# Side-chain swaps in a nanobody against a Schistosoma ADF-H domain-containing protein

The target is an ADF-H domain-containing protein from Schistosoma.

Target sequence: MDSGIRCQQSCIEAFEALKIHKHQRYLLFRICNKKEIEFLAGGDRKKNYDDLKNELIKAAMEGDGRYAVYDYETEGQAATLIFILWVPSSLDPKVKLLYAASKEAFKAKLDGVKHEVQINDVDEIDEQEIYRKVHKLS

Starting nanobody, numbered sequentially like the target: EVQLVESGGGLVQPGGSLRLSCAASDYISSFNYMGWYRQAPGKGREFVAAIRSDGGTIYADSVKGRFTISRDNSKNTVYLQMNSLRAEDTAVYYCAALRGRGGVSVYWGQGTQVTVSS

The two are predicted to dock like this:
Amino acid sequence: MDSGIRCQQSCIEAFEALKIHKHQRYLLFRICNKKEIEFLAGGDRKKNYDDLKNELIKAAMEGDGRYAVYDYETEGQAATLIFILWVPSSLDPKVKLLYAASKEAFKAKLDGVKHEVQINDVDEIDEQEIYRKVHKLS
Amino acid sequence: EVQLVESGGGLVQPGGSLRLSCAASDYISSFNYMGWYRQAPGKGREFVAAIRSDGGTIYADSVKGRFTISRDNSKNTVYLQMNSLRAEDTAVYYCAALRGRGGVSVYWGQGTQVTVSS
């Protein structure tokens, strides 16, 4: 069954801008109206993973999850796009399910994402965790 | 069972200052994130400012340069110094905290009213 989730055009535009033009370090998306994924905000290239962590924590405080794309760079290497499913364990089960059920349909619109991580606790929002997953899968 | 108790709200003129306090019933060092949200009548809660367990601070764009968040671990208290207050800052201010060890727990205070009016 299709998820029925609608991806706003702004999500595609923001993703292409990050992927092709490298305007931002990360992108944040949320589900609104129970059926739409919207581009919420991006972090410019001066931002880092700790800045993204702050945004994910804010979502949890507000009773929401996030999809995020993070442009992971290491010295001298090509950028690697990481898709993050943020579903803090404090969420209403219906909200958790909505993010989980809509994930694959959304990811299908984001061509070029190399890695996916799901994060449920603040202690899991760890750049070393991302490093391990990226390099173990390579 | 974690309790957050706000104080320091009140009536203040535009351009004035207030200092909000949030006392916690548990050690504030146990929270990954602690801060302030506000809610004006007929609006949703909006983020104001927060301080992380490592001391890093985060501010909403609308309050940067006017509000300062700080904490005193020995008093289990987080503070919000609000300067250059404007009418649009009128709201109920809520203390909030997040603990993310072995699961995410979110805690809210009861709120304190801040009114900016001539």

All structures and effects here come from computing and comparing predicted interfaces, not from measurement.

## Arginine in place of Gly100

What does arginine in place of Gly100 do in the nanobody's CDR3? The candidate ranks far lower than the starting design, our first incumbent. Glycine only grazes the target's Asp121, Val122 and Asp123. A positive charge might seem to suit those aspartates, yet the complex can no longer be modelled reliably.

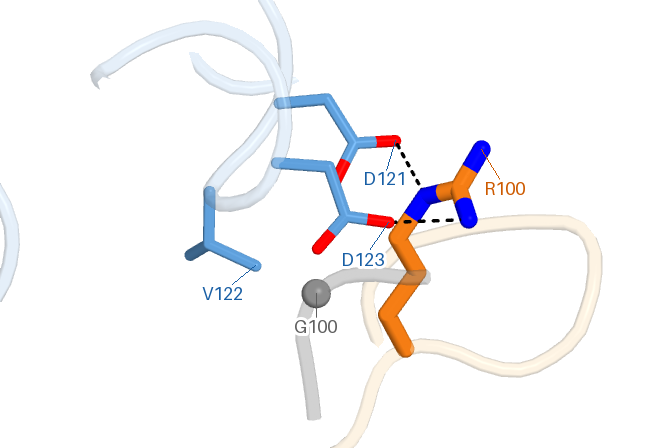
Arginine in place of Gly100 near the target's Asp121, Val122 and Asp123, with old side chains gray, new ones orange and target residues blue. Each close-up shows one of several predicted models, with close polar atoms joined by dashes; the text goes by what most predictions agree on, which may be fewer bonds.

## Lysine in place of Gly100

Does lysine in place of Gly100 fare differently? Predicted binding is again much weaker, and the nanobody's placement is uncertain. Nearby acidic residues are apparently not reason enough to add a long, positive side chain.

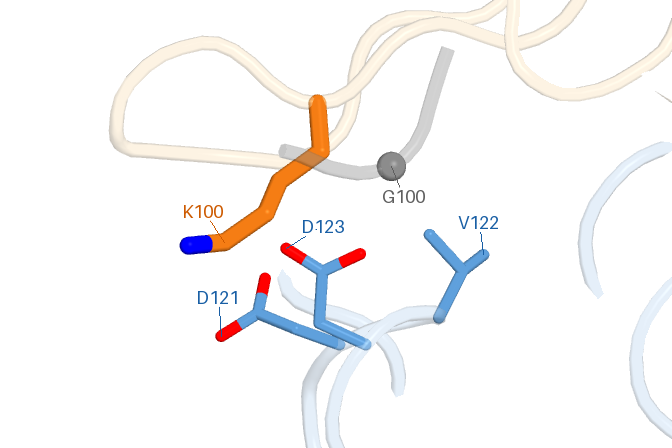
Lysine in place of Gly100 near the target's Asp121, Val122 and Asp123.

## Histidine in place of Arg101

What about histidine in place of Arg101, next along CDR3? The swap is predicted to be neutral and is not kept. Histidine hydrogen-bonds to the target's Asp123, which arginine only brushed, but the binder's Tyr37 loses contact with the target's Glu62. Gain and loss may cancel.

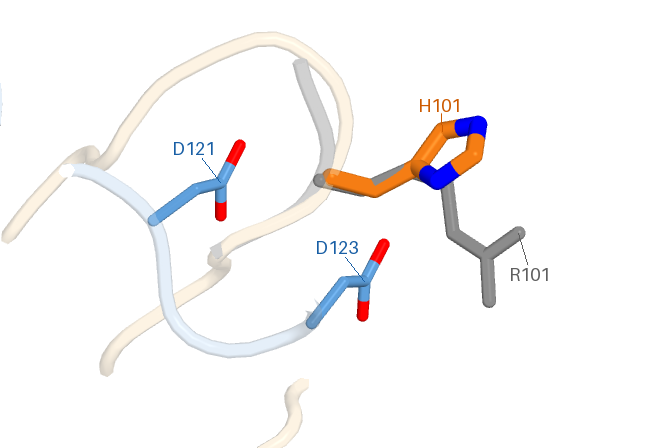
Histidine in place of Arg101 beside the target's Asp121 and Asp123.

## Isoleucine in place of Asn32

How does CDR1 take isoleucine in place of Asn32? The candidate ranks about level, so the incumbent stays. Both side chains rest against the target's Val122. Elsewhere, the binder's Val104 gains a backbone hydrogen bond to the target's Asp121, but binder Arg52 nears the like-charged target Lys53, and binder Tyr37 leaves target Glu62.

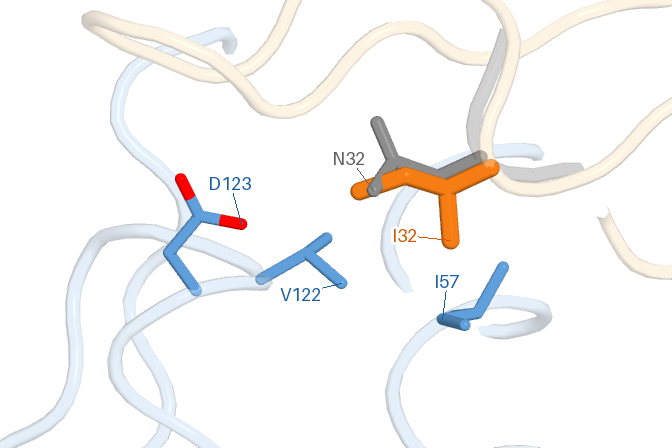
Isoleucine in place of Asn32 near the target's Ile57, Val122 and Asp123.

## Phenylalanine in place of Gly100

What happens with phenylalanine in place of Gly100? The swap is predicted to diminish binding. The ring lies against the target's Asp121, Val122 and Asp123, which glycine hardly reached. However, the binder's Asn32 and Tyr33 lose the target's Val122 and Met61 respectively, suggesting that the new packing comes at CDR1's expense.

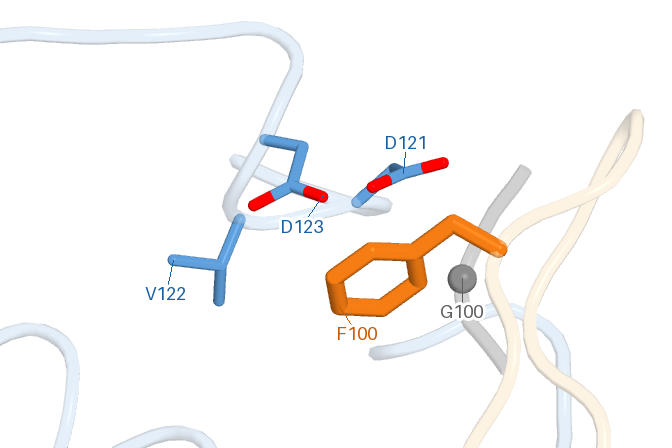
Phenylalanine in place of Gly100 beside the target's Asp121, Val122 and Asp123.

## Glutamine in place of Val104

Where does glutamine in place of CDR3's Val104 rank? It ranks lower. Valine nestles against the target's Pro88 and Ser90 and makes a backbone hydrogen bond to Ser89, whereas glutamine yields no dependable binding geometry. This loop surface may prefer a nonpolar partner.

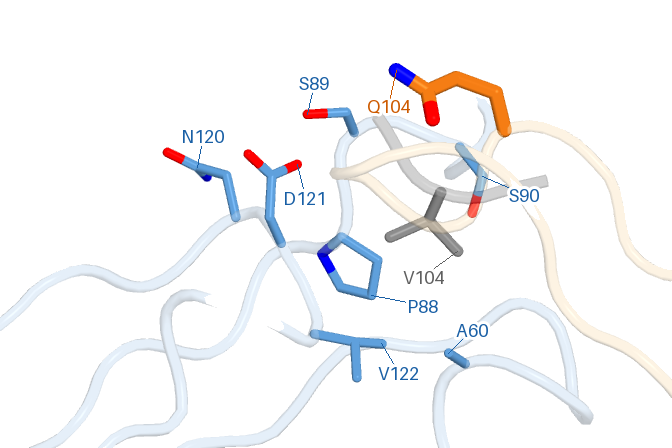
Glutamine in place of Val104 near the target's Pro88, Ser89, Ser90 and Asp121.

## Tryptophan in place of Arg52

And tryptophan in place of Arg52, in CDR2? It is predicted to be strongly deleterious. Arginine forms a salt bridge with the target's Asp50 and a hydrogen bond to Asn54. Tryptophan cannot supply that charge, which plausibly explains why no convincing complex emerges.

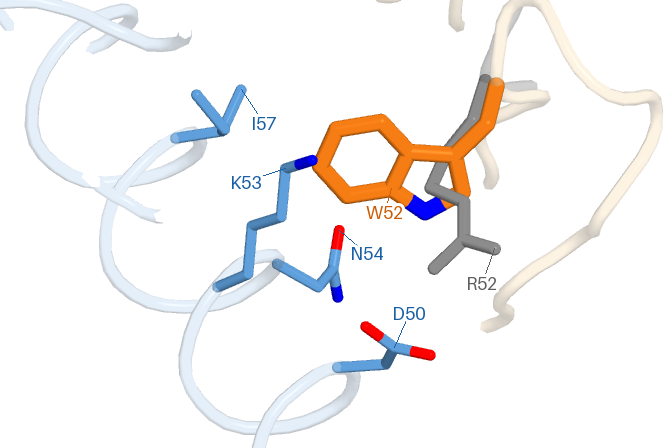
Tryptophan in place of Arg52 near the target's Asp50, Lys53, Asn54 and Ile57.

## Tyrosine in place of Asn32

What does tyrosine in place of Asn32 bring? The swap is expected to enhance affinity, and this candidate becomes the incumbent. Tyrosine keeps asparagine's contact with the target's Val122, extends to Ile57 and Lys53, and hydrogen-bonds to that lysine, although the binder's Tyr37 loses target Glu62. Since isoleucine was neutral, reach and a polar tip probably matter more than hydrophobicity alone.

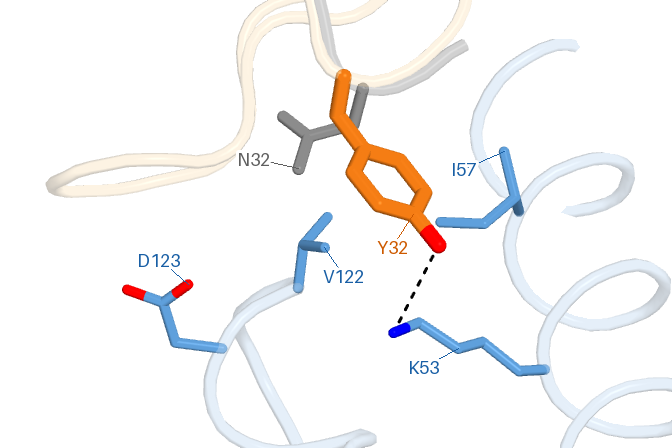
Tyrosine in place of Asn32 among the target's Lys53, Ile57, Val122 and Asp123.

## Glutamate in place of Tyr107

Does glutamate in place of CDR3's Tyr107 matter? Predicted binding is weaker. Tyrosine only skims the target's Met61, and glutamate finds no lasting partner on the target. So small a change in contacts leaves the drop unexplained.

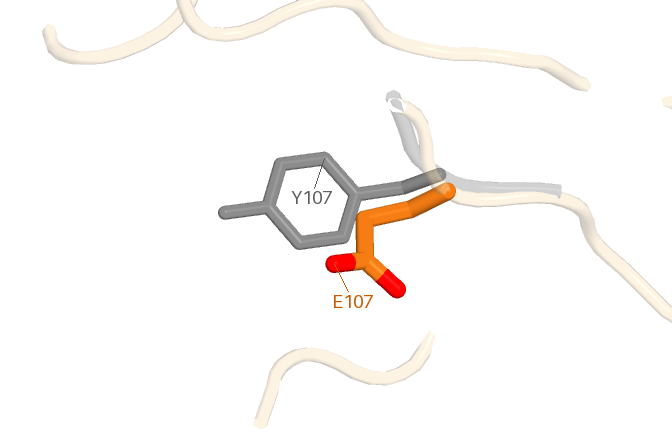
Glutamate in place of Tyr107, with no target residue close enough to draw.

## Phenylalanine in place of Leu98

How does phenylalanine in place of Leu98 fare in CDR3? The candidate ranks lower. Leucine sits against the target's Met61, and the ring reaches Ile57 and Val122 as well, but the binder's Arg52 loses its hydrogen bond to the target's Asn54. The added bulk may shift the fit.

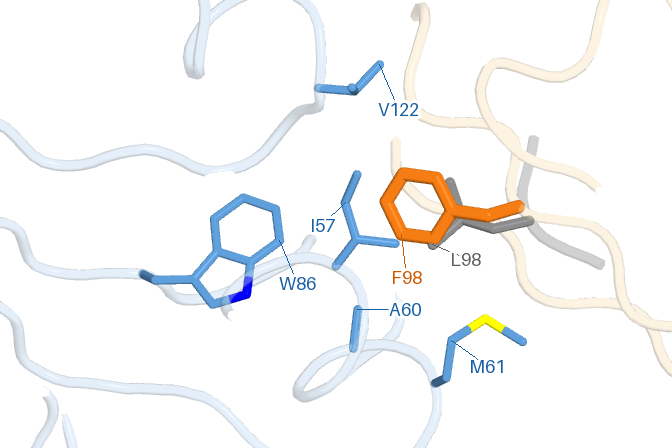
Phenylalanine in place of Leu98 near the target's Ile57, Met61 and Val122.

## Methionine in place of Tyr33

What follows from methionine in place of Tyr33, in CDR1? It is predicted to boost binding and joins Tyr32 in the incumbent. Both side chains meet the target's Ile57 and Met61. The binder's Trp108 loses Met61, but its framework Tyr37 now lies against the target's Glu62 and hydrogen-bonds to both Glu62 and the Lys58 backbone. The slimmer, flexible methionine may let the framework settle against this helix.

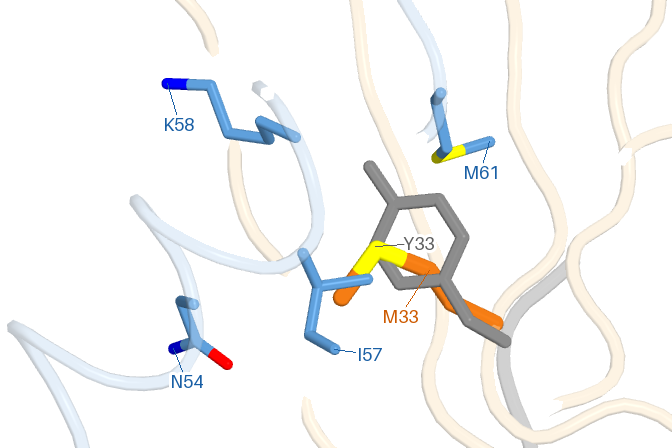
Methionine in place of Tyr33 beside the target's Asn54, Ile57, Lys58 and Met61.

## Glutamate in place of Ile58

What would glutamate in place of CDR2's Ile58 do? It is expected to reduce affinity sharply. Isoleucine leans on the target's Asn54. Glutamate instead makes a salt bridge with the target's Lys58 but lies near the negative Glu55, and the binder's Arg52 loses its bridge to target Asp50. Repulsion and that loss probably outweigh the new pairing.

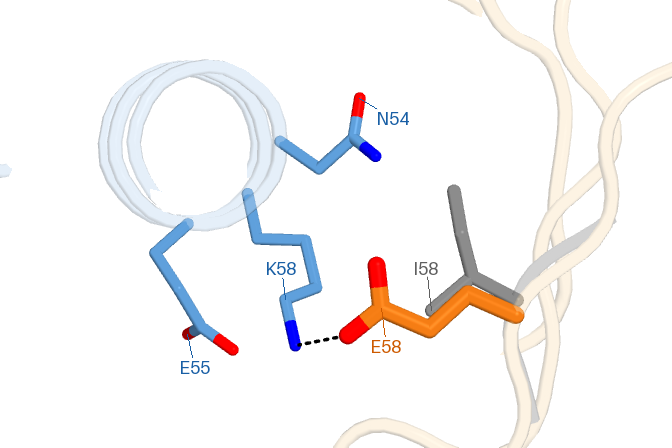
Glutamate in place of Ile58 near the target's Asn54, Glu55 and Lys58.

## Isoleucine in place of Val104

How much changes with isoleucine in place of Val104? The candidate ranks higher and takes over as incumbent. Isoleucine keeps valine's contacts with the target's Pro88, Ser89 and Ser90 and adds Trp86, Asp121 and Val122. The binder's Tyr37 gives up target Met61 and the Lys58 backbone bond. Set beside glutamine, this suggests that the site rewards extra size when it is nonpolar.

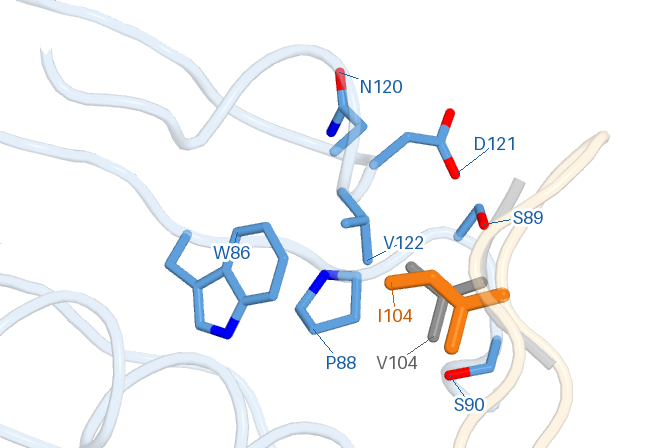
Isoleucine in place of Val104 among the target's Trp86, Pro88, Ser89, Ser90, Asp121 and Val122.

## Tyrosine in place of Gly100

What of tyrosine in place of Gly100? Predicted binding is essentially unchanged, so glycine stays. Where glycine grazed the target's Val122, tyrosine presses against Val122 and Asp123. The binder's Tyr37 regains its bond to the target's Lys58 backbone, while its Ile104 loses target Asp121. A large residue is thus tolerable here, though both the hydroxyl and the changed incumbent could explain the contrast with phenylalanine.

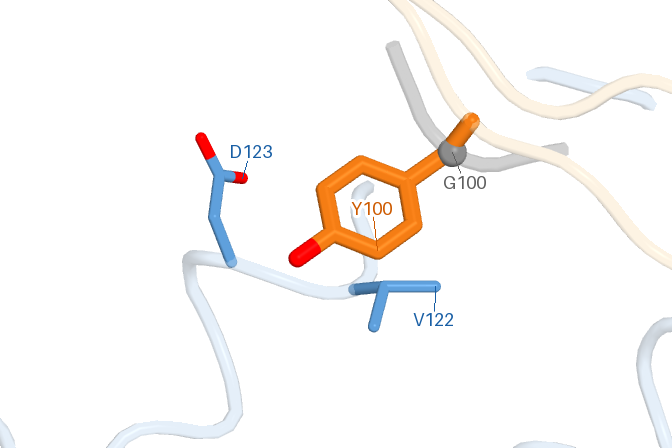
Tyrosine in place of Gly100 beside the target's Val122 and Asp123.

## Phenylalanine in place of Leu98, revisited

With Met33 and Ile104 present, what does phenylalanine in place of Leu98 do? It is predicted to be highly deleterious. Leucine now touches the target's Ile57, Ala60 and Met61, and the ring trades Ala60 for Val122. The binder's Tyr32 gains packing against target Lys53, but it and Ile104 both lose Val122. Again the ring seems to disrupt other contacts.

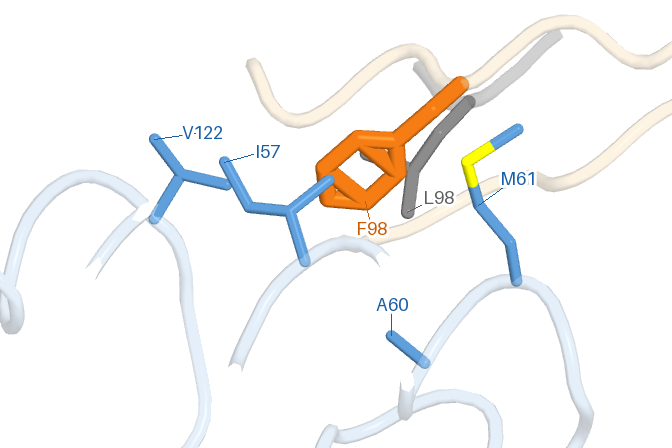
Phenylalanine in place of Leu98 near the target's Ile57, Ala60, Met61 and Val122.

## Isoleucine in place of Ala96

What comes of isoleucine in place of Ala96, at the base of CDR3? The candidate ranks far lower. Alanine is only marginally in contact with the target's Met61, and isoleucine leaves the docking uncertain. A branched side chain may simply lack room.

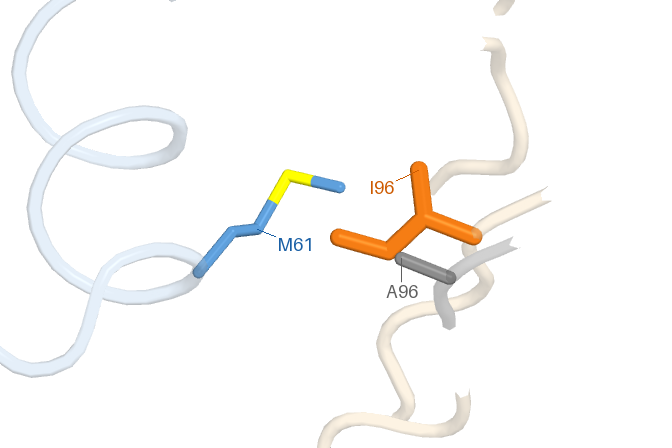
Isoleucine in place of Ala96 near the target's Met61.

## What the target wants

The best design carries Tyr32, Met33 and Ile104. It ranks far higher than the start, and its interface is predicted with confidence.

Final sequence: EVQLVESGGGLVQPGGSLRLSCAASDYISSFYMMGWYRQAPGKGREFVAAIRSDGGTIYADSVKGRFTISRDNSKNTVYLQMNSLRAEDTAVYYCAALRGRGGISVYWGQGTQVTVSS

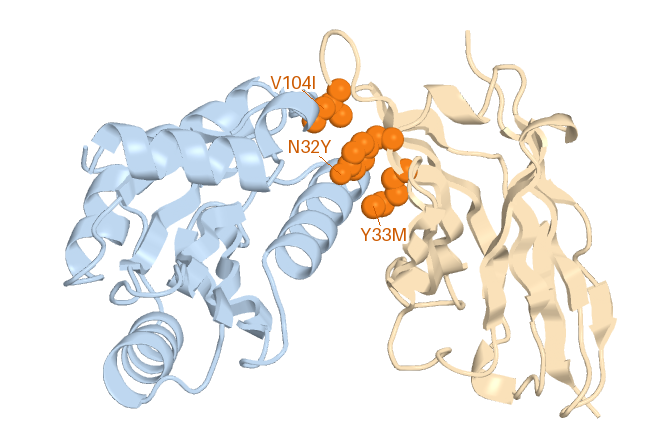
The final complex, with the target pale blue, the binder pale orange and side chains that differ from the start as orange spheres.

The predictions favor nonpolar side chains of moderate size around the target's helical Ile57, Ala60 and Met61, supplied by the binder's Met33, Leu98 and Val106. They also favor isoleucine at binder position 104, reaching the target's Trp86, Pro88 and Val122 while its backbone bonds to Ser89. At binder position 32, they prefer a tyrosine that spans the target's Ile57 and Val122 and hydrogen-bonds to Lys53.

Around this patch, the binder's Arg52 provides a positive charge for the target's Asp50 and a hydrogen bond to Asn54, which binder Ile58 also touches. The framework's Tyr37 and Phe47, neither of them varied, meet the target's Glu62 and Lys58 respectively.

In the binder, the predictions disfavor tryptophan at 52, glutamate at 58 or 107, added bulk at 96 or 98, and glutamine at 104. Nothing tried beats glycine at 100, and positive charges fare worst there. New contacts appear to help only when they cost the rest of the interface little.